Side-chain replacements in an antibody Fv directed at Streptomyces SpdB2

Target sequence, from the SpdB2 protein: MADLTPTPASPGVHVSKPSPYRPATASYACGCGKTRQAQGDDQARELVAAWTDHRSACSGRKESA

Starting Fv sequence: VH: EVKLVESGGGLVKPGGSLKLSCAASGFPFEHYTMSWIRQTPEKRLEWVATIDPFFDLKYYPDSVKGRFTISKDNARNTLYLQMSSLRSGDTALYYCTRWDVSKGVFDVWGQGTTVTVSS VL: DVLMTQTPLSLPVSLGDQASISCRSSQSLLLGDGFDALEWYLQKPGQSPKLLIYKASNRASGVPDRFSGSGSGTDFTLKISRVEAEDLGVYYCFQGYDSPYTFGSGTKLEIK

Folding the sequences together gives this model.
């Protein structure tokens, strides 16, 4: 199965929860180079919210300075 | 009283489509994991689909993936199963179930609705 | 896929007997919190399946204490200490550990 983990070259957010019994995992990556990973249902929800905030404030371009 | 009532079953030709409904009452529907389980004529139980309130994630076995879609309408407390490209192997009694993760179970089942796929 | 193997497929008993049903999974069902994602269901004739045991050993609400579940990892057992007529039907084990979630083939508990 293909790895759906985002990278700065393929930016976005990915959430996985293998079953209701097991904790979720999530990750995001932005073209600016920022990445973040989370494990746990609450932590994954927070990561998705953080991605939303980051994307609204960030150009998605790598900062050179 | 917690209650699940399925509907929408019937006789369909191979390649056909049906949409099953499950009317839920007596619990906060939007907060529960919901599933469809089917029972074949040979009495085997097969999991068909699950929708988890965690980002409305949807899960399917390979046997139905790409052909079936689980969905829900929280305003109407209704779970759906859209079935397409039906095959004779999809003939079964389809149960709507509630999956309570705190108890780890399909703790509430409906009476089922029969789908028959036949030429 | 996680394969669930039940034995026996048919279990004839006399009322009052102890009954024992085995379920084996092709991989461990052990969760990170120390419980197993393993359930037992009973389907009585003409009825929908009903939950008996969850997380391998916890009885669901209203289930008599003559039912007990045991085991961990890949090997699980359901025991009925004293079979009553209302216990007759087909017993299924189920794993909710990983998709696709799968049932055992069933064990029919019947009067000999």
């Amino acid at each position: 199965m293909a790895d759906l983990t985002p990278t700065p070259a393929s930016p976005g957010v990915h959430v996985s929860k293998p079953s209701p019994y097991r904790p979720a995992t999530a990750s995001y990556a932005c073209g600016c180079g920022k990445t973040r990973q989370a494990q746990g249902d609450d932590q994954a929800r927070e990561l998705v919210a953080a991605w939303t905030d980051h994307r609204s404030a960030c150009s998605g371009r790598k900062e050179s300075a | 009283e917690v209650k699940l009532v399925e509907s929408g079953g019937g006789l369909v030709k191979p390649g056909g489509s049906l949409k099953l409904s499950c009317a839920a009452s007596g619990f906060p529907f939007e907060h529960y994991t919901m599933s469809w389980i089917r029972q074949t004529p040979e009495k085997r139980l097969e999991w068909v689909a699950t929708i988890d309130p965690f980002f409305d994630l949807k899960y399917y076995p390979d046997s139905v993936k790409g052909r079936f879609t689980i969905s829900k309408d929280n305003a109407r407390n209704t779970l759906y199963l859209q079935m397409s490209s039906l095959r004779s192997g999809d003939t079964a009694l389809y149960y709507c179930t509630r999956w309570d993760v705190s108890k780890g179970v399909f703790d509430v089942w409906g009476q089922g609705t029969t789908v028959t796929v036949s030429s | 896929d996680v394969l669930m193997t039940q034995t026996p497929l048919s279990l004839p008993v006399s009322l009052g007997d102890q009954a024992s049903i085995s379920c084996r999974s092709s991989q461990s069902l052990l969760l990170g919190d120390g419980f197993d994602a393993l359930e037992w269901y009973l389907q009585k004739p003409g009825q929908s399946p009903k939950l008996l045991i969850y997380k391998a050993s916890n009885r669901a609400s209203g289930v008599p204490d003559r039912f007990s579940g045991s085991g961990s990892g890949t090997d699980f057992t359901l025991k009925i200490s004293r079979v009553e007529a209302e216990d007759l039907g087909v017993y299924y084990c189920f794993q909710g550990y990983d998709s696709p979630y799968t049932f055992g083939s069933g064990t029919k508990l019947e009067i000999k």

The site comprised a strand and loop running from Val15 to Ala24, together with a helical face formed by Asp41, Ala44, Arg45 and Val48. In the starting design, CDR-H2 lay against the strand and helix, while CDR-H3 and the light chain surrounded the loop near Tyr21. Binder residues carry the prefix H: (heavy) or L: (light), target residues have no prefix, and numbering is sequential along each chain. All structures and binding effects were computed, and would need to be confirmed by experiment.

1. The first variant combined H:T33L + H:F54N + H:L57W. In the starting design, H:Thr33 rested on Pro20, H:Leu57 grazed Lys17, and H:Phe54 lay among Val15, Lys17, Ala24, Asp41, Ala44 and Arg45. The variant was a poorer predicted binder and could not be placed reliably on the target. Loss of the broad aromatic contact may have contributed, although the three effects were not separable.

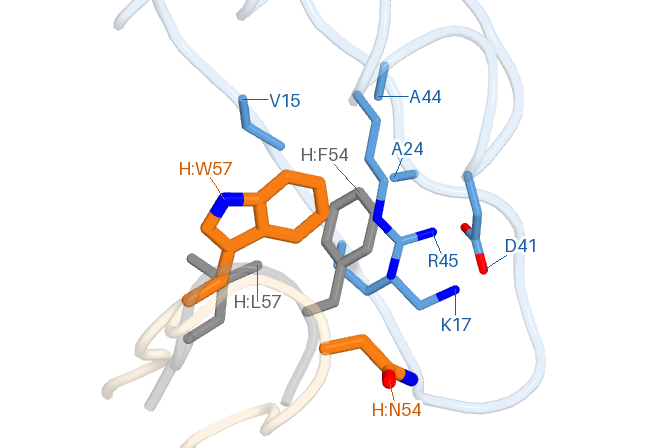
H:F54N + H:L57W beside Val15, Lys17, Ala24, Asp41, Ala44 and Arg45, with old side chains in gray, new ones in orange and target residues in blue. In every panel, a dashed line is a polar contact in that particular model; some don't hold up in repeat predictions, and the text doesn't count them.

2. L:S99P replaced a CDR-L3 serine that only brushed Pro18. Computed binding went up, and the variant became the parent sequence. L:Pro99 packed against Pro18, H:Leu57 gained Val15 and Ser16, and H:Val105 reached Tyr21, while L:Tyr101 lost its packing on Ser19. Proline probably supplied a better nonpolar surface and may also have stiffened the loop.

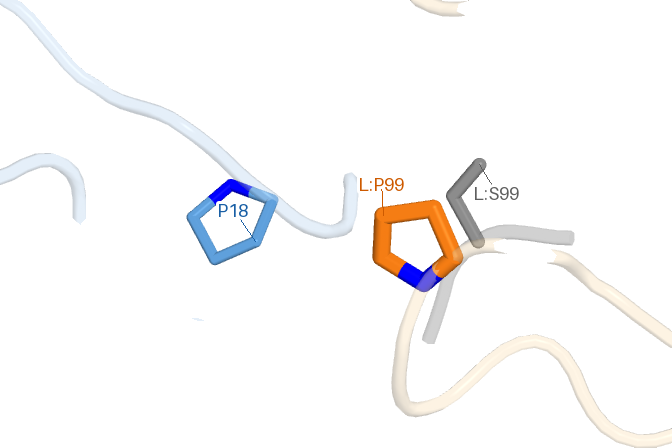
L:S99P shown with Pro18 of the target.

3. In CDR-H1, H:H31I altered a histidine that had no persistent contact with the target. Predicted binding was essentially unchanged, and the parent sequence was retained. Isoleucine made no lasting contact either, suggesting that this position lay outside the interface.

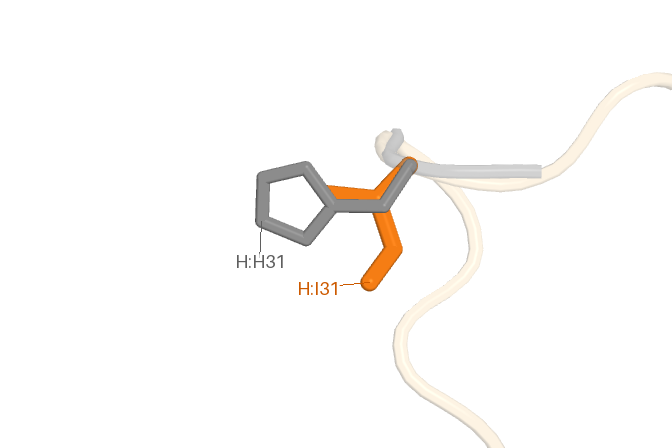
H:H31I, with no target residue near enough to be drawn.

4. H:F106T + L:D98T changed a CDR-H3 phenylalanine without stable target contacts and a CDR-L3 aspartate that formed a salt bridge with Arg22. The variant was predicted to bind more tightly, and both replacements were carried forward. L:Thr98 only skimmed Pro18 and Arg22, and the contacts of H:Val101 with Pro20 and H:Val105 with Tyr21 disappeared. The salt bridge thus appeared dispensable, but the contacts did not explain the gain.

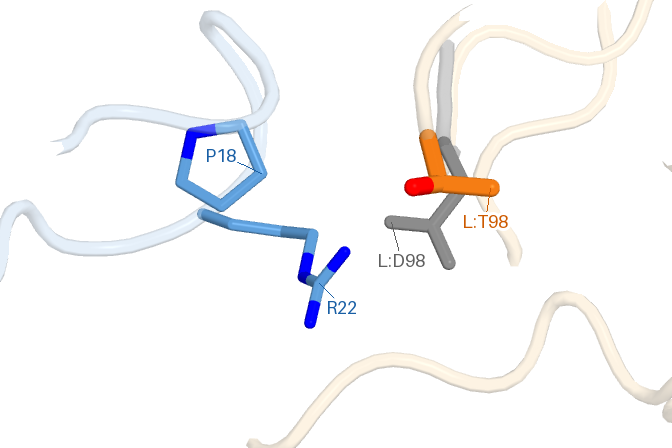
L:D98T alongside Pro18 and Arg22.

5. H:F55R put arginine in place of a ring that lay against Val15, Arg45 and Val48. By the model, this variant was far less likely to bind. H:Arg55 still met both valines but no longer packed on Arg45. A positive charge was probably ill suited to a nonpolar patch bordered by another arginine.

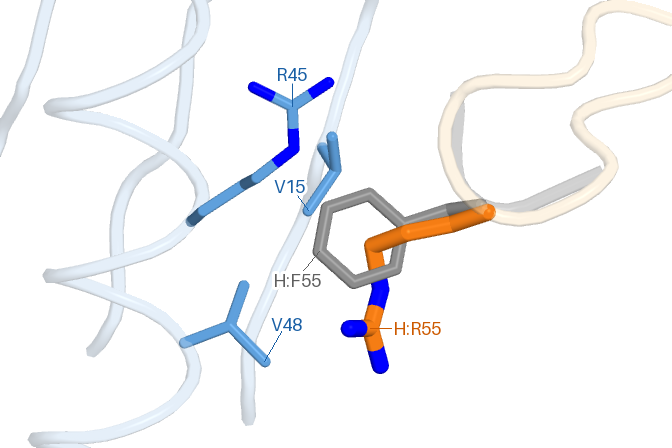
H:F55R with Val15, Arg45 and Val48.

6. H:F54S + L:Y97T involved both ends of the site: H:Phe54 spanned the strand and helix, while L:Tyr97 held Arg22 through packing and a backbone hydrogen bond. Computed binding fell sharply. No dependable bound arrangement emerged, so it could only be inferred that two small polar residues failed to replace the lost aromatic surface.

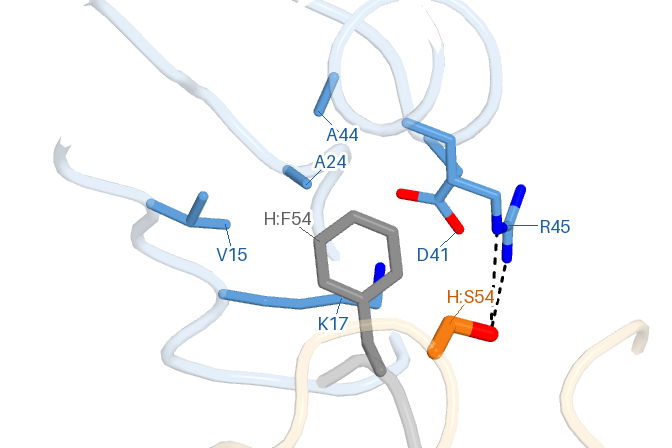
H:F54S among Val15, Lys17, Ala24, Asp41, Ala44 and Arg45.

7. The adjacent CDR-H2 phenylalanines, which together covered Val15, Lys17, Ala24 and the helical face, were exchanged in H:F54Q + H:F55M. The result was a much poorer predicted binder. H:Gln54 scarcely reached Arg45, and H:Met55 lay on Val15 and Ala24. The pair had largely left the helix, a plausible cause that could not be assigned to either replacement alone.

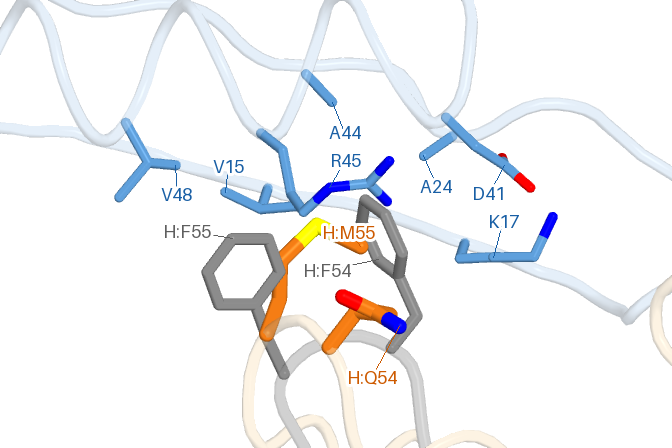
H:F54Q + H:F55M with Val15, Lys17, Ala24 and the helix residues Asp41, Ala44, Arg45 and Val48.

8. The next variant carried H:F54L + H:L57Q + L:A37H. Beforehand, H:Phe54 bridged strand and helix, H:Leu57 ran along Val15, Ser16 and Lys17, and L:Ala37 touched Tyr21. The combination was inferior by the score. H:Leu54 kept Lys17, Asp41 and Arg45, but H:Gln57 made only glancing contacts. Although L:His37 met Tyr21, L:Leu31 and L:Lys55 lost it, and the hydrogen bond from L:Gly96 to Ser19 broke. H:Asp52 also came near the like-charged Asp41. Together these changes apparently outweighed new packing of H:Tyr59 on Ser19 and Pro20.

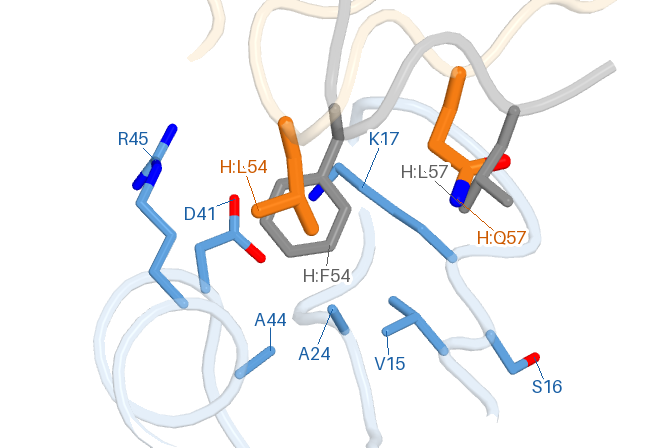
H:F54L + H:L57Q with target residues including Val15, Ser16, Lys17, Asp41 and Arg45.

9. L:G96L added a side chain to a CDR-L3 residue whose backbone was hydrogen-bonded to Ser19. Computed binding stayed about level, and the replacement was not adopted. The bond survived, L:Leu96 reached Tyr21, and H:Val101 regained Pro20. There seemed to be room for leucine, but the added contacts brought no net advantage.

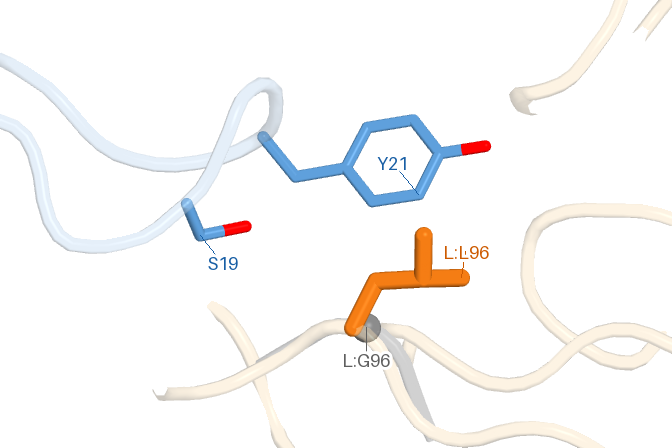
L:G96L next to Ser19 and Tyr21.

10. H:D52F replaced a CDR-H2 aspartate in marginal contact with Lys17 and Pro20. This variant was a better predicted binder and became the parent sequence. The new ring packed against Lys17, Ser19 and Pro20, while H:Phe54 gave up Lys17. Phenylalanine probably covered the proline ring and the aliphatic part of the lysine better than a short, charged side chain could.

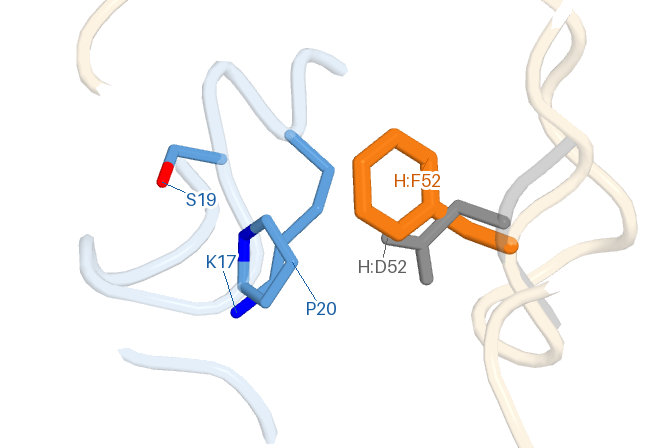
H:D52F with Lys17, Ser19 and Pro20.

11. H:F54R introduced a charge where phenylalanine now touched Val15, Ala24, Asp41, Ala44 and Arg45. The variant was predicted to bind more weakly. H:Arg54 formed a salt bridge with Asp42 but kept only Arg45 of the former partners. Elsewhere, H:Phe55 gained Ala24, and Tyr21 gained a hydrogen bond from the H:Gly104 backbone while losing H:Val101. The new ion pair apparently did not repay the cost of putting a charge in a hydrophobic position.

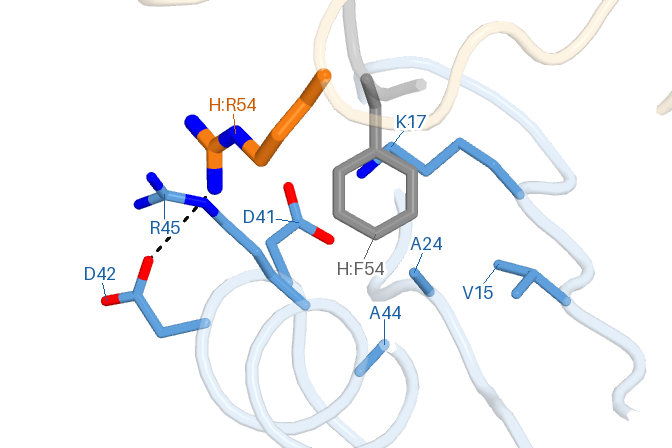
H:F54R with Val15, Lys17, Ala24, Asp41, Asp42, Ala44 and Arg45.

12. With H:F55I, the ring contacting Val15, Arg45 and Val48 became a branched aliphatic group. Computed binding went down. H:Ile55 retained the valines but missed Arg45, and H:Leu57 lost Ser16. Arginine and methionine had also missed Arg45 from this position, suggesting that the reach and flat face of the ring mattered beyond hydrophobicity alone.

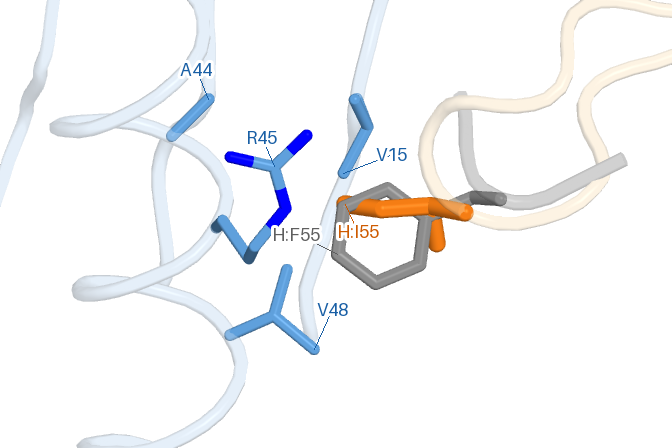
H:F55I beside Val15, Ala44, Arg45 and Val48.

13. L:L31F + L:K55R changed two neighbours of Tyr21, of which L:Leu31 also touched Arg22. By the score, the variant was greatly inferior. L:Phe31 kept both partners, but L:Arg55 had no steady contact, and L:Tyr97 lost its hydrogen bond and packing with Arg22. New contacts of L:Phe35 with Tyr21 and L:Tyr101 with Pro20 suggested a rearranged, less favorable fit around the loop, which either replacement could have caused.

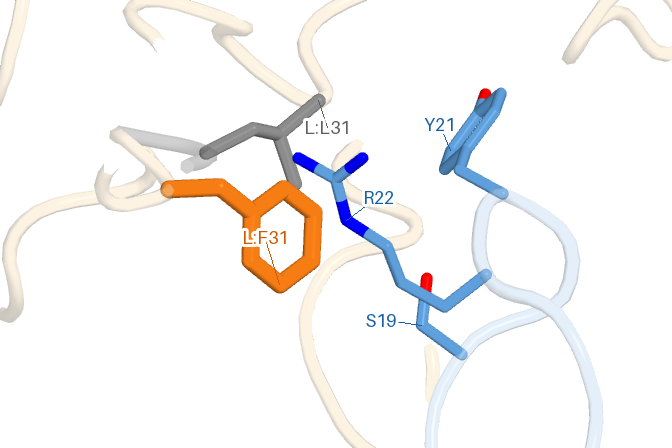
L:L31F near Ser19, Tyr21 and Arg22, with the old binder superimposed on the new pose.

14. H:F52G removed the side chain lying over Lys17, Ser19 and Pro20. The variant was predicted to bind much more weakly. Glycine made no sustained contact with the target. The earlier gain at this position therefore probably owed more to the ring than to removal of the aspartate, although glycine may also have loosened CDR-H2.

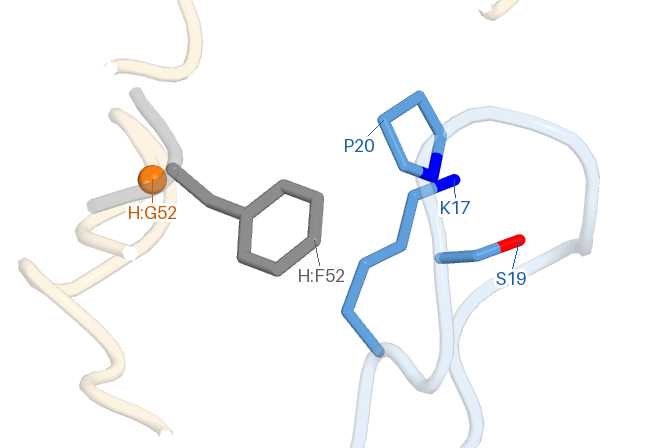
H:F52G shown with Lys17, Ser19 and Pro20.

15. L:L31M exchanged the CDR-L1 leucine packed against Tyr21 and Arg22 for an unbranched residue of similar size. The model rated this variant less likely to bind. L:Met31 held Tyr21 but not Arg22, while H:Val101 regained Pro20. The branched shape of leucine may have been better suited to meeting both target residues at once.

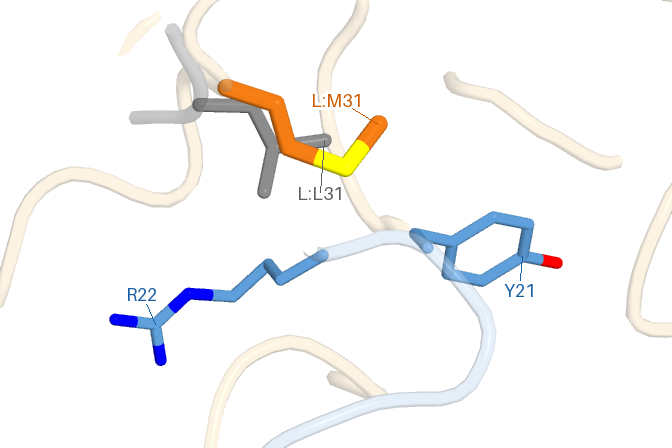
L:L31M beside Tyr21 and Arg22.

16. H:T33V + H:F54L + L:Y97W altered three loops. In the parent sequence, H:Thr33 only grazed Pro20, H:Phe54 contacted Val15, Ala24 and the helix, and L:Tyr97 engaged Arg22. The variant was superior by the score and was kept. H:Val33 packed on Pro20, H:Leu54 met Lys17 and Arg45, and L:Trp97 preserved both the packing and the backbone hydrogen bond with Arg22. H:Phe55 gained Ala44, whereas H:Leu57 lost Ser16 and Lys17. Better nonpolar cover of Pro20 may have helped, but no replacement was isolated, and leucine at H:54 had also appeared in the unsuccessful variant 8.

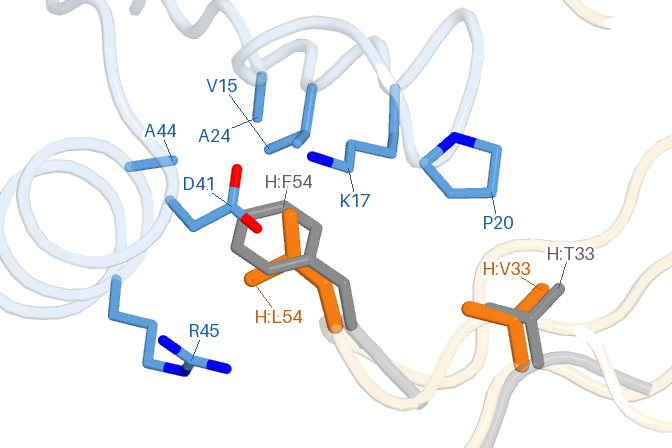
H:F54L + H:T33V with Val15, Lys17, Pro20, Ala24, Asp41, Ala44 and Arg45.

Variant 16 was the best design overall and a far better predicted binder than the starting Fv, with a confidently modelled interface. It carried H:T33V + H:D52F + H:F54L + H:F106T + L:Y97W + L:D98T + L:S99P.

Final sequence: VH: EVKLVESGGGLVKPGGSLKLSCAASGFPFEHYVMSWIRQTPEKRLEWVATIFPLFDLKYYPDSVKGRFTISKDNARNTLYLQMSSLRSGDTALYYCTRWDVSKGVTDVWGQGTTVTVSS VL: DVLMTQTPLSLPVSLGDQASISCRSSQSLLLGDGFDALEWYLQKPGQSPKLLIYKASNRASGVPDRFSGSGSGTDFTLKISRVEAEDLGVYYCFQGWTPPYTFGSGTKLEIK

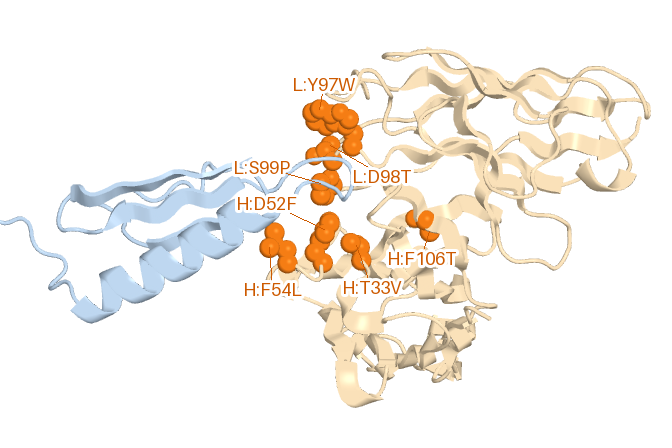
The final complex, with the target in pale blue, the binder in pale orange and side chains that differ from the start as orange spheres.

Against this target, the predictions favored a hydrophobic CDR-H2. Single replacements supported phenylalanine at H:52, over Lys17, Ser19 and Pro20, and at H:55, against Val15, Arg45 and Val48. H:54 accommodated phenylalanine or, in a suitable combination, leucine. Around the target loop, the preferred residues were proline at L:99 against Pro18 and leucine at L:31 across Tyr21 and Arg22. Valine at H:33 and an aromatic residue at L:97 were supported only in combinations. The final model also retained H:Trp99 on Pro20 and hydrogen bonds from H:Tyr59, H:Gly104, L:Glu39, L:Gly96 and L:Tyr101 to the loop, although the importance of these contacts was not tested individually.

The predictions disfavored arginine at H:54 or H:55, isoleucine at H:55, glycine at H:52, methionine at L:31 and the pair L:L31F + L:K55R, as well as every combination with a polar residue at H:54. Overall, they favored well-fitted nonpolar packing over salt bridges: one variant lost a salt bridge and improved, while another gained one and declined.